Tuning a nanobody against RlpA

The target is the endolytic peptidoglycan transglycosylase RlpA from Erythrobacteraceae, possibly just one domain of it: MDTAPKPAAVEAITEQAEGELLGSGLASWYGKEFKGRRTASGEKFDPAELTAAHPTLPFGSLVRVTNTKTGQNVVVRINDRGPYTHKRMIDVSQAAARELGLIGPGSGQVSIALLGE

The starting binder is a 114-residue nanobody: QVQLVESGGGLVQAGGSLRLSCAASGSTSSIYITGWYRQAPGKQRELVAAILRSGRTSYADSVKGRFTLSRDNAKNTVYLQMNSLKPEDTAVYYCNVQSEDNYWGQGTQVTVSS

Folding the sequences together gives this model.
């Protein structure tokens, strides 16, 4: 109960964890054929890392991706550009797709929220 | 459905300025980010600047300090102010918006003469 104000560091961490809901759209995931290729950020793609491609969000952005049908979610770091096709919002790594339940269907409807830094 | 109309391109001497506009119409309430891309002949299309619904902006290193995004929410229009233009800035500039779908404008030519 201490009536003292919450520590500033705790409030900052909580505020950084809150997400700005961006929108929803179709997600797919990278096939294993992309392992080791350089992403647009210059990193080597590692299908075991929780990363994603987005056409416009800054590299390093943390995004909570939520499967809108199942509620499964995962936080990914943007390290690549694309997809540039009309209907696809985001492509996630294989590890992220597994957390989202997208491996079997190959794609699915998700929502994304931009987390604080 | 979102429609994008780009304008403001043209020919300008090095050191000059241009302001590009990207006016969005249709189902614009779900747009969460607007970006400006450019593509020079023989080069890949590259993102130069982006603005989120929140107003937060980001810029490619090659344009920081020279290009500035702004937005007029009443007109659903995003502006790219391009100052201190260099011949290397010559390209077709494309507006892109993201909502549930990905929308592109048809592009506007910017030519910077030396």
């Amino acid at each position: 109960m201490d009536t003292a104000p919450k520590p500033a560091a705790v409030e900052a961490i909580t505020e950084q964890a809150e997400g700005e809901l961006l929108g929803s759209g179709l997600a797919s995931w990278y096939g294993k054929e992309f392992k080791g290729r350089r992403t647009a950020s210059g990193e080597k793609f590692d299908p075991a890392e929780l990363t994603a491609a987005h056409p416009t969000l800054p590299f390093g952005s943390l995004v909570r991706v939520t499967n809108t049908k199942t509620g499964q979610n995962v936080v990914v770091r943007i390290n690549d550009r694309g997809p540039y096709t009309h209907k696809r919002m985001i492509d996630v790594s294989q590890a992220a797709a597994r957390e989202l339940g997208l491996i079997g269907p190959g794609s699915g409807q998700v929502s994304i929220a931009l987390l604080g830094e | 459905q979102v429609q994008l109309v780009e304008s403001g391109g043209g020919l300008v001497q090095a050191g000059g300025s241009l302001r590009l506009s990207c006016a969005a119409s249709g189902s614009t309430s779900s747009i969460y980010i607007t970006g400006w891309y450019r593509q020079a002949p023989g080069k890949q299309r590259e993102l130069v600047a982006a603005i989120l619904r929140s107003g937060r902006t980001s810029y490619a290193d090659s344009v920081k300090g020279r290009f500035t995004l702004s937005r007029d929410n009443a007109k659903n229009t995003v502006y790219l102010q391009m100052n201190s233009l260099k011949p290397e800035d010559t390209a077709v500039y494309y507006c892109n918006v993201q909502s549930e779908d990905n929308y592109w404008g048809q592009g506007t030519q910017v030519t910077v003469s030396s």

The site on the target combines strand residues around Leu22, Ser24 and Ile112 with two loops, His54 to Pro58 and Arg81 to Met89. The nanobody meets it with all three CDRs and part of its framework. Residues are numbered sequentially along each chain, not by an antibody scheme.

Every structure and binding change here is a computational prediction, not an observation. Each trial alters the template, meaning the best design so far, and is judged against it.

1. Would Asp101Gly disrupt binding to the target? Yes, binding is predicted to suffer. The binder's Asp101, in CDR3, rests against the target's His86, and the variant has no reliable modelled pose. Glycine removes both a side chain and a negative charge, and may also loosen the loop.

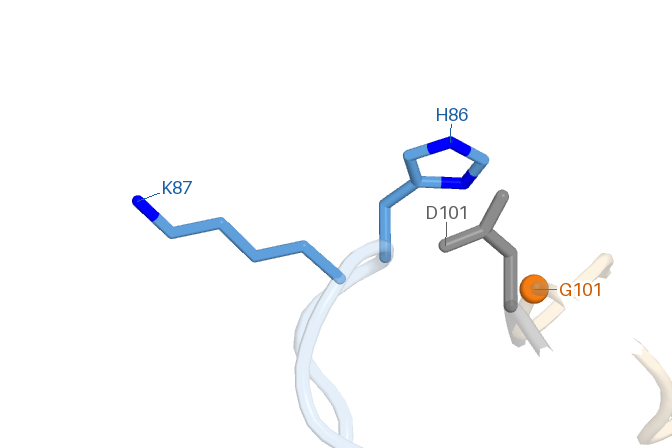
Asp101Gly, laid onto the template's pose near the target's His86 and Lys87, with the old side chain gray, the new one orange and target residues blue. Throughout, dashed lines are the polar contacts of just the one model drawn; a bond that most other predictions lack is treated as absent in the text.

2. How does Ala50Leu compare with the template? It probably underperforms. Ala50, in the binder's CDR2, only grazes the target's Thr56. The leucine variant cannot be placed with confidence, perhaps because the gap is too narrow for a larger, branched side chain.

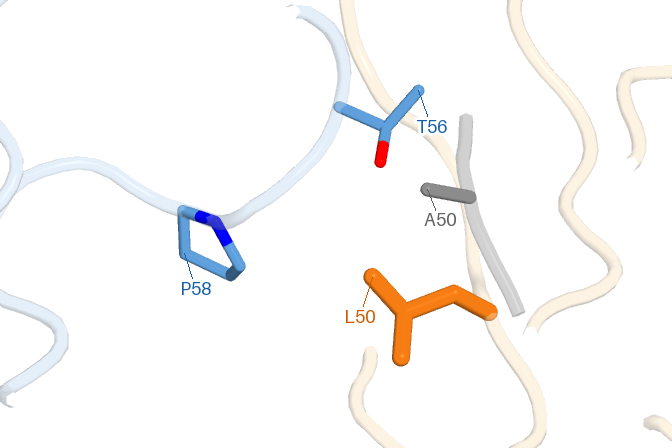
Ala50Leu beside the target's Thr56 and Pro58.

3. Does Arg56Asn/Gln98Leu weaken the interaction? Yes, a weaker interaction is predicted. In the template, CDR2's Arg56 forms a salt bridge with the target's Glu117, while CDR3's Gln98 lies against the target's His54 and Pro55. Asparagine drops the charge and leucine drops a polar tip. The resulting pose is uncertain, and either change could be responsible.

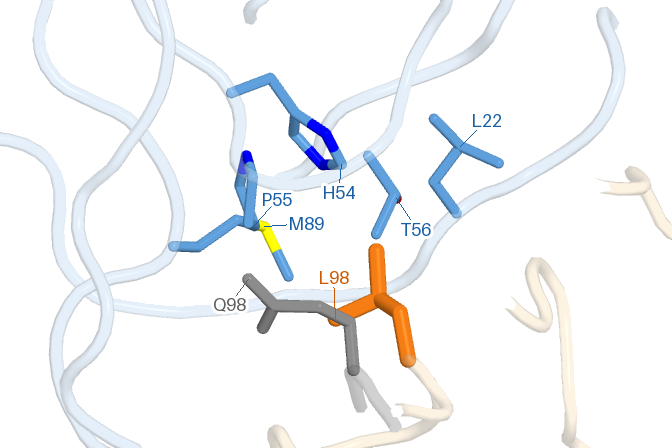
Gln98Leu among the target's Leu22, His54, Pro55, Thr56 and Met89.

4. Is complex formation favoured or disfavoured by Tyr32Val/Arg53His? Disfavoured, according to the prediction. CDR1's Tyr32 nestles among the target's Leu22, His54, Met89 and Ile112 and hydrogen bonds to that histidine. CDR2's Arg53 hydrogen bonds to the target's backbone at Leu21 and Leu22. Both replacements are shorter and may fall out of reach, but no dependable pose emerges and their effects cannot be separated.

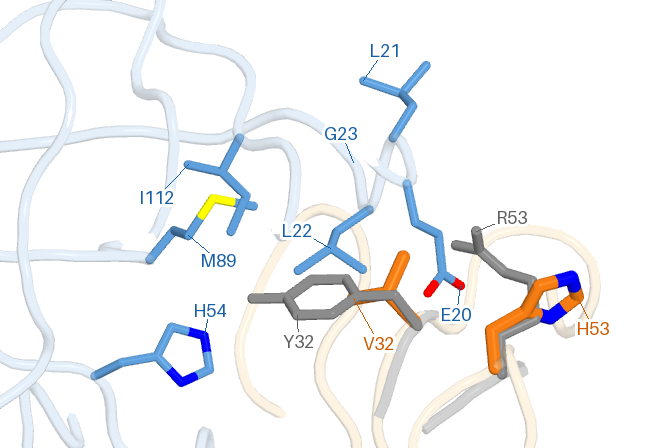
Tyr32Val/Arg53His, laid onto the template's pose, with the target's Leu21, Leu22, His54, Met89 and Ile112.

5. Is Glu100Gly/Asp101Glu an upgrade? Yes, a large predicted upgrade. In CDR3, Glu100 only brushes the target's Ser24, Gly25 and Lys87, and glycine does likewise while also skimming Met89. The longer Glu101 stays against the target's His86 and adds a salt bridge to Lys87. The binder's Leu52 also gains contact with the target's Leu114. Less crowding and a better placed charge are both plausible explanations, and the pair enters the template together.

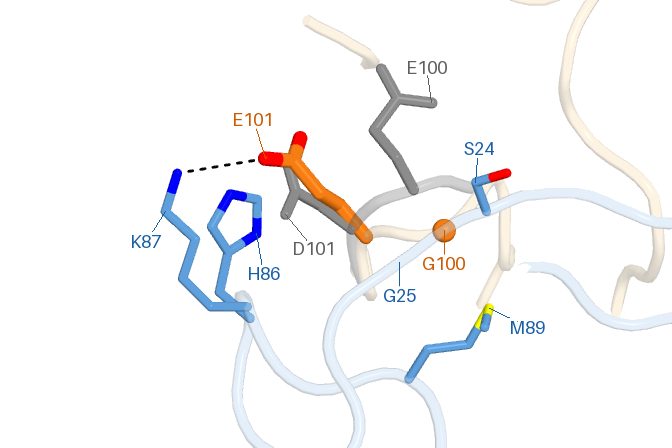
Glu100Gly/Asp101Glu with the target's Ser24, Gly25, His86, Lys87 and Met89.

6. True or false: the Glu101His variant would outperform the template. False, it is expected to underperform. Histidine lies against the target's His86 and Lys87 but cannot make the salt bridge. Elsewhere, the binder's Asn102 gains contact with the target's Tyr84, and its Leu52 leaves the target's Leu114. Beside a lysine, touch alone seems a poor substitute for negative charge.

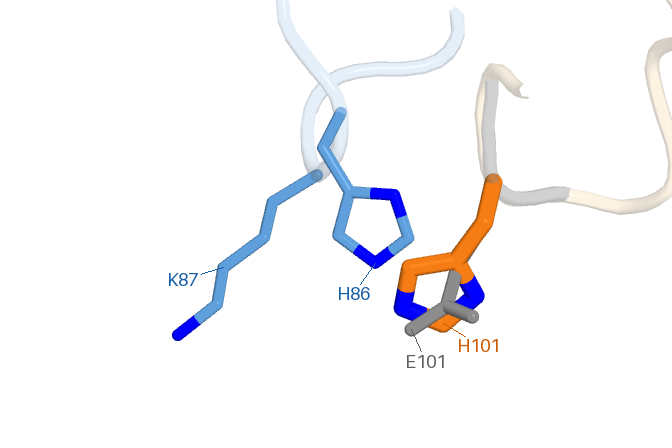
Glu101His next to the target's His86 and Lys87.

7. Would Asn96Leu disrupt binding? No, it is predicted to enhance it. CDR3's Asn96 hydrogen bonds to the target's Thr56, whereas leucine settles against the nonpolar ring of Pro55. The binder's Gln98 takes over bonding to Thr56, and its Asn102 gains a bond to the backbone of the target's Arg88. The binder's Tyr37 loses its own bond to Thr56, and contacts with the target's Leu57 and Leu114 go too. The trade apparently pays, and Leu96 joins the template.

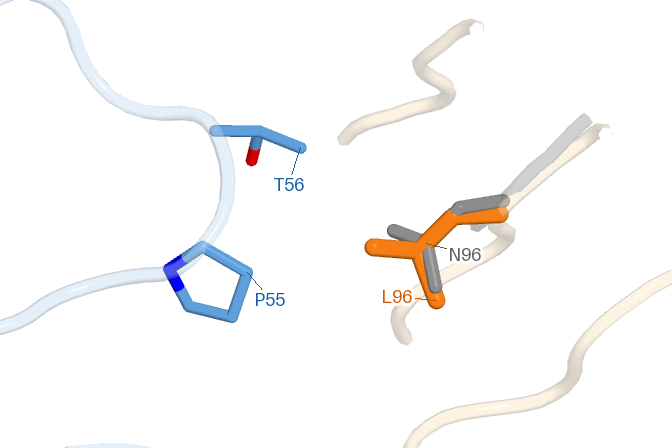
Asn96Leu beside the target's Pro55 and Thr56.

8. How does Gln98Phe/Gly100Arg compare with the template? It probably underperforms by a wide margin. The binder's Gln98 now touches the target's Pro55 and bonds to Thr56, a bond phenylalanine cannot make. Arginine adds bulk and positive charge where Gly100 skims the target's Ser24 to Leu26 and Lys87 to Met89. With no trustworthy pose, the blame stays unassigned.

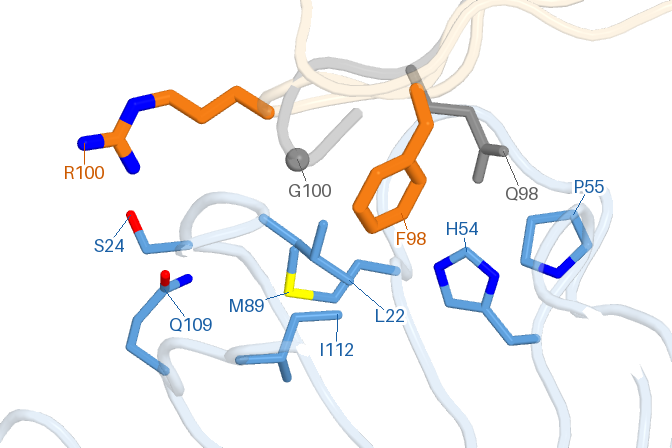
Gln98Phe/Gly100Arg with target residues including Ser24, His54, Pro55 and Met89.

9. Does Glu101Gln weaken the interaction? Yes, the prediction is a much weaker one. Both side chains rest on the target's His86, and the binder's Leu96 even gains contact with the target's Thr56. The current template no longer shows the salt bridge to Lys87, so contacts do not explain the drop. Since glutamine is nearly glutamate's shape without its charge, longer-range attraction to this basic loop may be what matters.

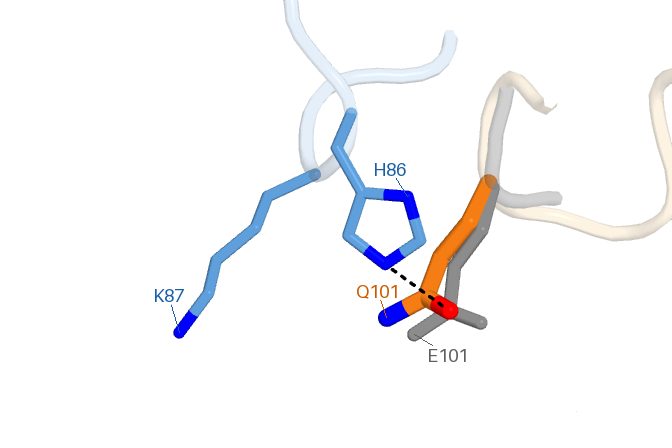
Glu101Gln next to the target's His86 and Lys87.

10. Is complex formation favoured or disfavoured by Gly100Arg alone? Strongly disfavoured, in the model. Arginine makes only glancing contact with the target's Ser24, Gly25 and Lys87, and the binder's Asn102 loses a hydrogen bond to the backbone of the target's Pro83. A long, positive side chain may unsettle CDR3 beside the target's Lys87 and Arg88.

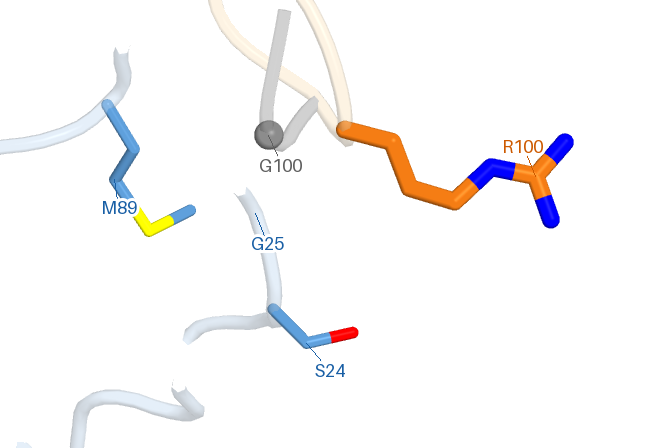
Gly100Arg near the target's Ser24, Gly25 and Met89.

11. Is Ser54Gly/Gly100Arg an upgrade? No, it is a steep predicted downgrade. Glycine removes the hydrogen bond from CDR2's Ser54 to the target's Glu20. On the target, Arg100 now bonds to Ser24, Glu101 bonds to His86 and Ile33 regains Leu57, yet the binder's Asn102 again loses its bond to Pro83. Arginine alone already fares very poorly, so the serine's worth remains unclear.

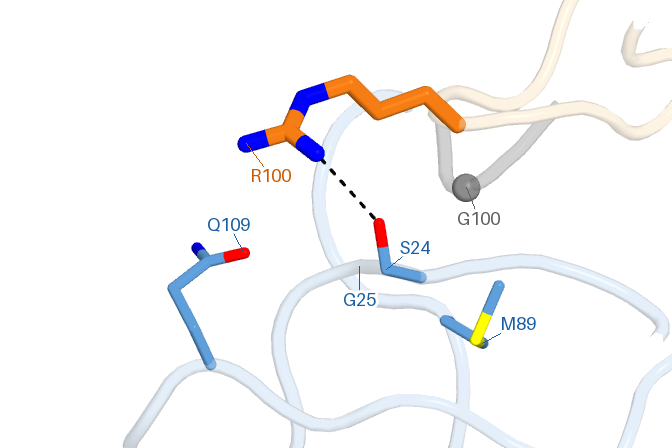
Gly100Arg with the target's Ser24, Gly25, Met89 and Gln109.

12. True or false: the Tyr32Trp variant would outperform the template. False, the model has it underperforming. Tryptophan keeps the target's Leu22 and Met89 and adds Gly23, but gives up Ile112 and His54, hydrogen bond included. The binder's Gln98 shifts from the target's Pro55 and Thr56 to His54 and the Met89 backbone. Tyrosine's size and hydroxyl seem the better match for this patch.

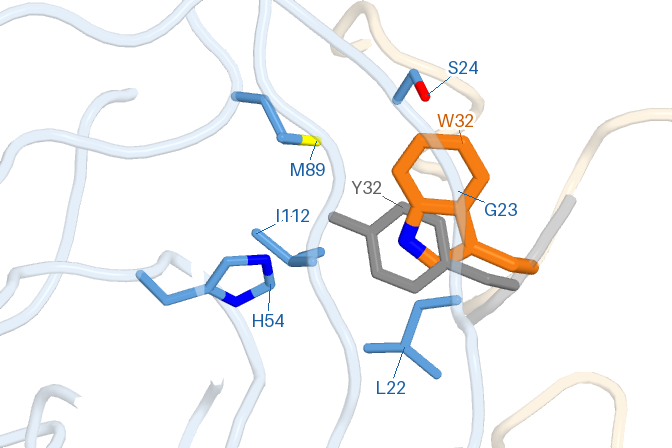
Tyr32Trp among the target's Leu22, Gly23, His54, Met89 and Ile112.

13. Would Gly35Asn disrupt binding? Yes, severe disruption is predicted. CDR1's Gly35 scarcely meets the target's Thr56, while asparagine presses against it and forms a hydrogen bond. Those gains do not account for the result. One possibility is that a side chain here crowds the interface or strains the nanobody's fold.

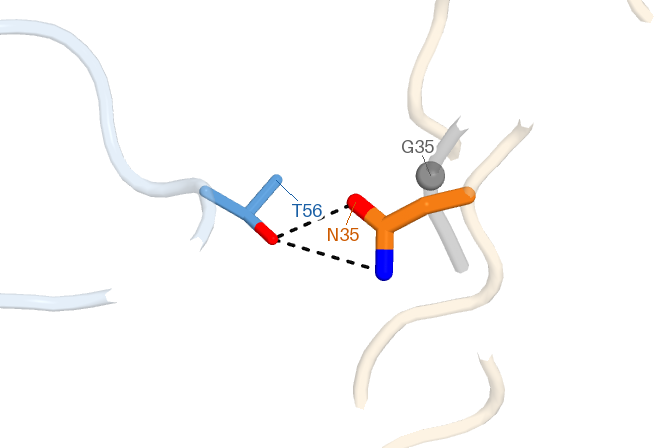
Gly35Asn beside the target's Thr56.

14. How does Ser54Leu/Gly100Lys compare with the template? It probably falls far short. Leucine cannot make the binder's Ser54 bond to the target's Glu20, and lysine, like arginine, brings length and positive charge close to the target's Lys87. The model finds no convincing pose, and either change might be the cause.

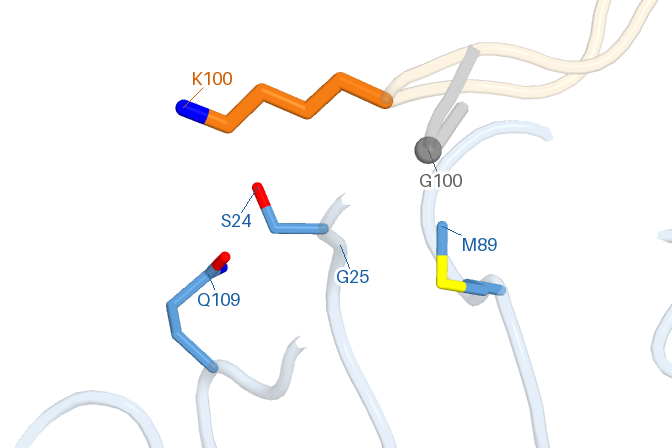
Gly100Lys near the target's Ser24, Gly25, Met89 and Gln109.

15. Does Gly35Arg/Gly100Ala weaken the interaction? Yes, it is expected to weaken it greatly. Both binder glycines make only light contact, one with the target's Thr56 and the other around Ser24 and Lys87, and the variant's pose is unresolved. Arginine at 35 may crowd the site, so this trial cannot tell us whether alanine alone is tolerated at 100.

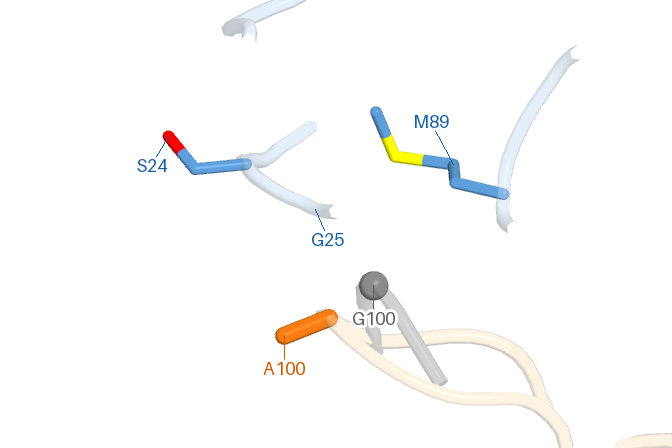
Gly100Ala, laid onto the template's pose, with the target's Ser24, Gly25 and Met89.

16. Is complex formation favoured or disfavoured by Ile33Leu? The prediction is heavily disfavoured. CDR1's Ile33 sits against the target's Thr56, and leucine keeps that contact while adding Leu57. The contacts offer no explanation. Isoleucine branches closer to the backbone, which may help hold this part of the binder in shape.

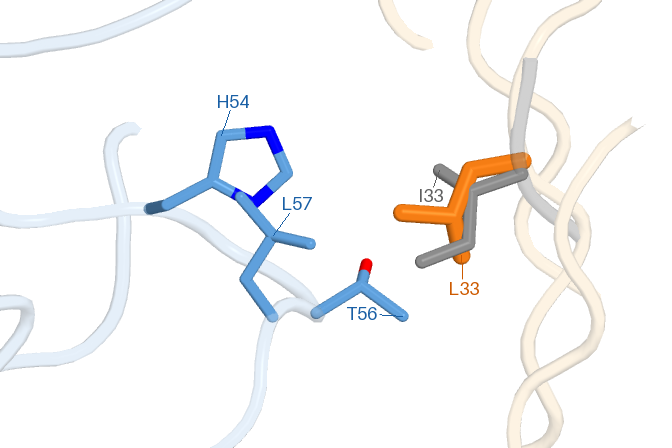
Ile33Leu with the target's His54, Thr56 and Leu57.

17. Is Ile33Leu/Gln98Met an upgrade? No, a major downgrade is predicted. The binder's Leu33 again touches the target's Thr56 and Leu57. Methionine lies against the target's His54 and Pro55 but gives up Gln98's hydrogen bond to Thr56. Ile33Leu alone is already very costly, so we learn only that methionine fails to rescue it.

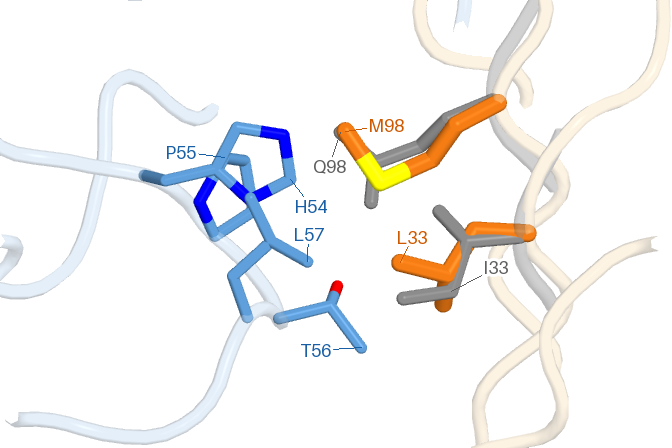
Ile33Leu/Gln98Met with the target's His54, Pro55, Thr56 and Leu57.

18. True or false: the Ser58Asn variant would outperform the template. True, it is predicted to outperform it. CDR2's Ser58 hardly reaches the target's Thr56 and Pro58. Asparagine hydrogen bonds to the Thr56 backbone and leans on Pro58, and the binder's Ala50 now sits snugly against that threonine too. A slightly longer polar side chain appears to close the gap, and Asn58 enters the template.

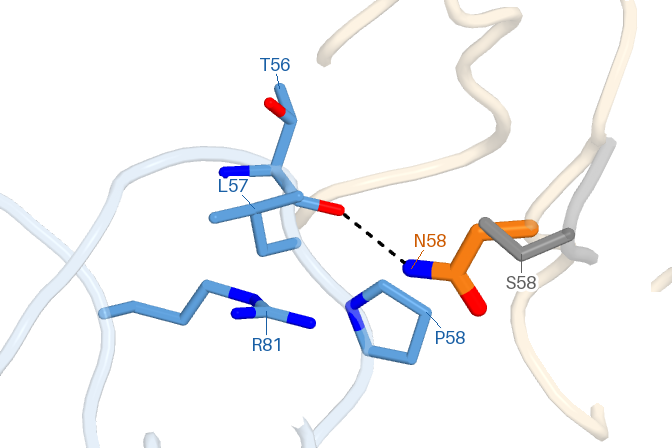
Ser58Asn with the target's Thr56, Leu57, Pro58 and Arg81.

19. Would Tyr103Ala disrupt binding? Yes, modelled binding drops sharply. CDR3's Tyr103 packs against the target's His86, which alanine can only graze. The lost ring surface is the likeliest reason.

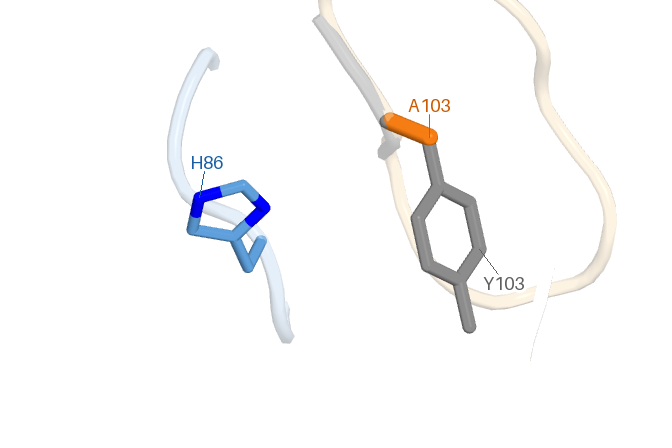
Tyr103Ala beside the target's His86.

The best design comes from trial 18 and carries Ser58Asn/Asn96Leu/Glu100Gly/Asp101Glu. It has a confidently modelled interface and is predicted to bind far better than the starting nanobody: QVQLVESGGGLVQAGGSLRLSCAASGSTSSIYITGWYRQAPGKQRELVAAILRSGRTNYADSVKGRFTLSRDNAKNTVYLQMNSLKPEDTAVYYCLVQSGENYWGQGTQVTVSS

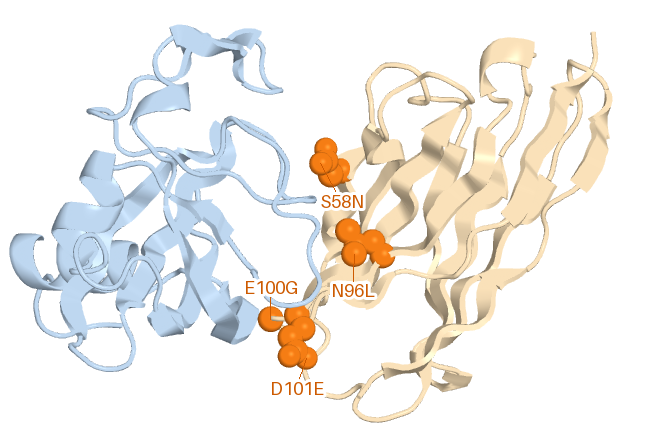
The final complex, with the target pale blue, the binder pale orange and the side chains that differ from the start as orange spheres.

So what does this target want? Around its Tyr84 to Arg88 loop, the predictions favour a binder with glutamate at 101 and an aromatic ring at 103, both against His86. The binder's Asn102 hydrogen bonds along that loop's backbone and its Trp104 rests on Tyr84, though neither was varied. Glycine is the preferred residue at binder position 100.

Around the target's Pro55, Thr56 and Pro58, the predictions favour nonpolar leucine at binder position 96, asparagine at 58, isoleucine at 33, and small residues at 35 and 50. The binder's Tyr37 and Gln98 supply hydrogen bonds there. On the patch formed by the target's Leu22, His54 and Met89, tyrosine is favoured at binder position 32, with Arg53 and Ser54 bonding to the nearby strand. Arg53, Ser54 and Gln98 were only changed alongside other residues, so their individual value is less certain.

The predictions argue against removing the charge at binder position 101, placing a long basic side chain at 100, trimming the ring at 103, or enlarging 32, 35 or 50. An added contact is no guarantee either, since Gly35Asn and Ile33Leu each gain contact with the target and are predicted to bind far worse.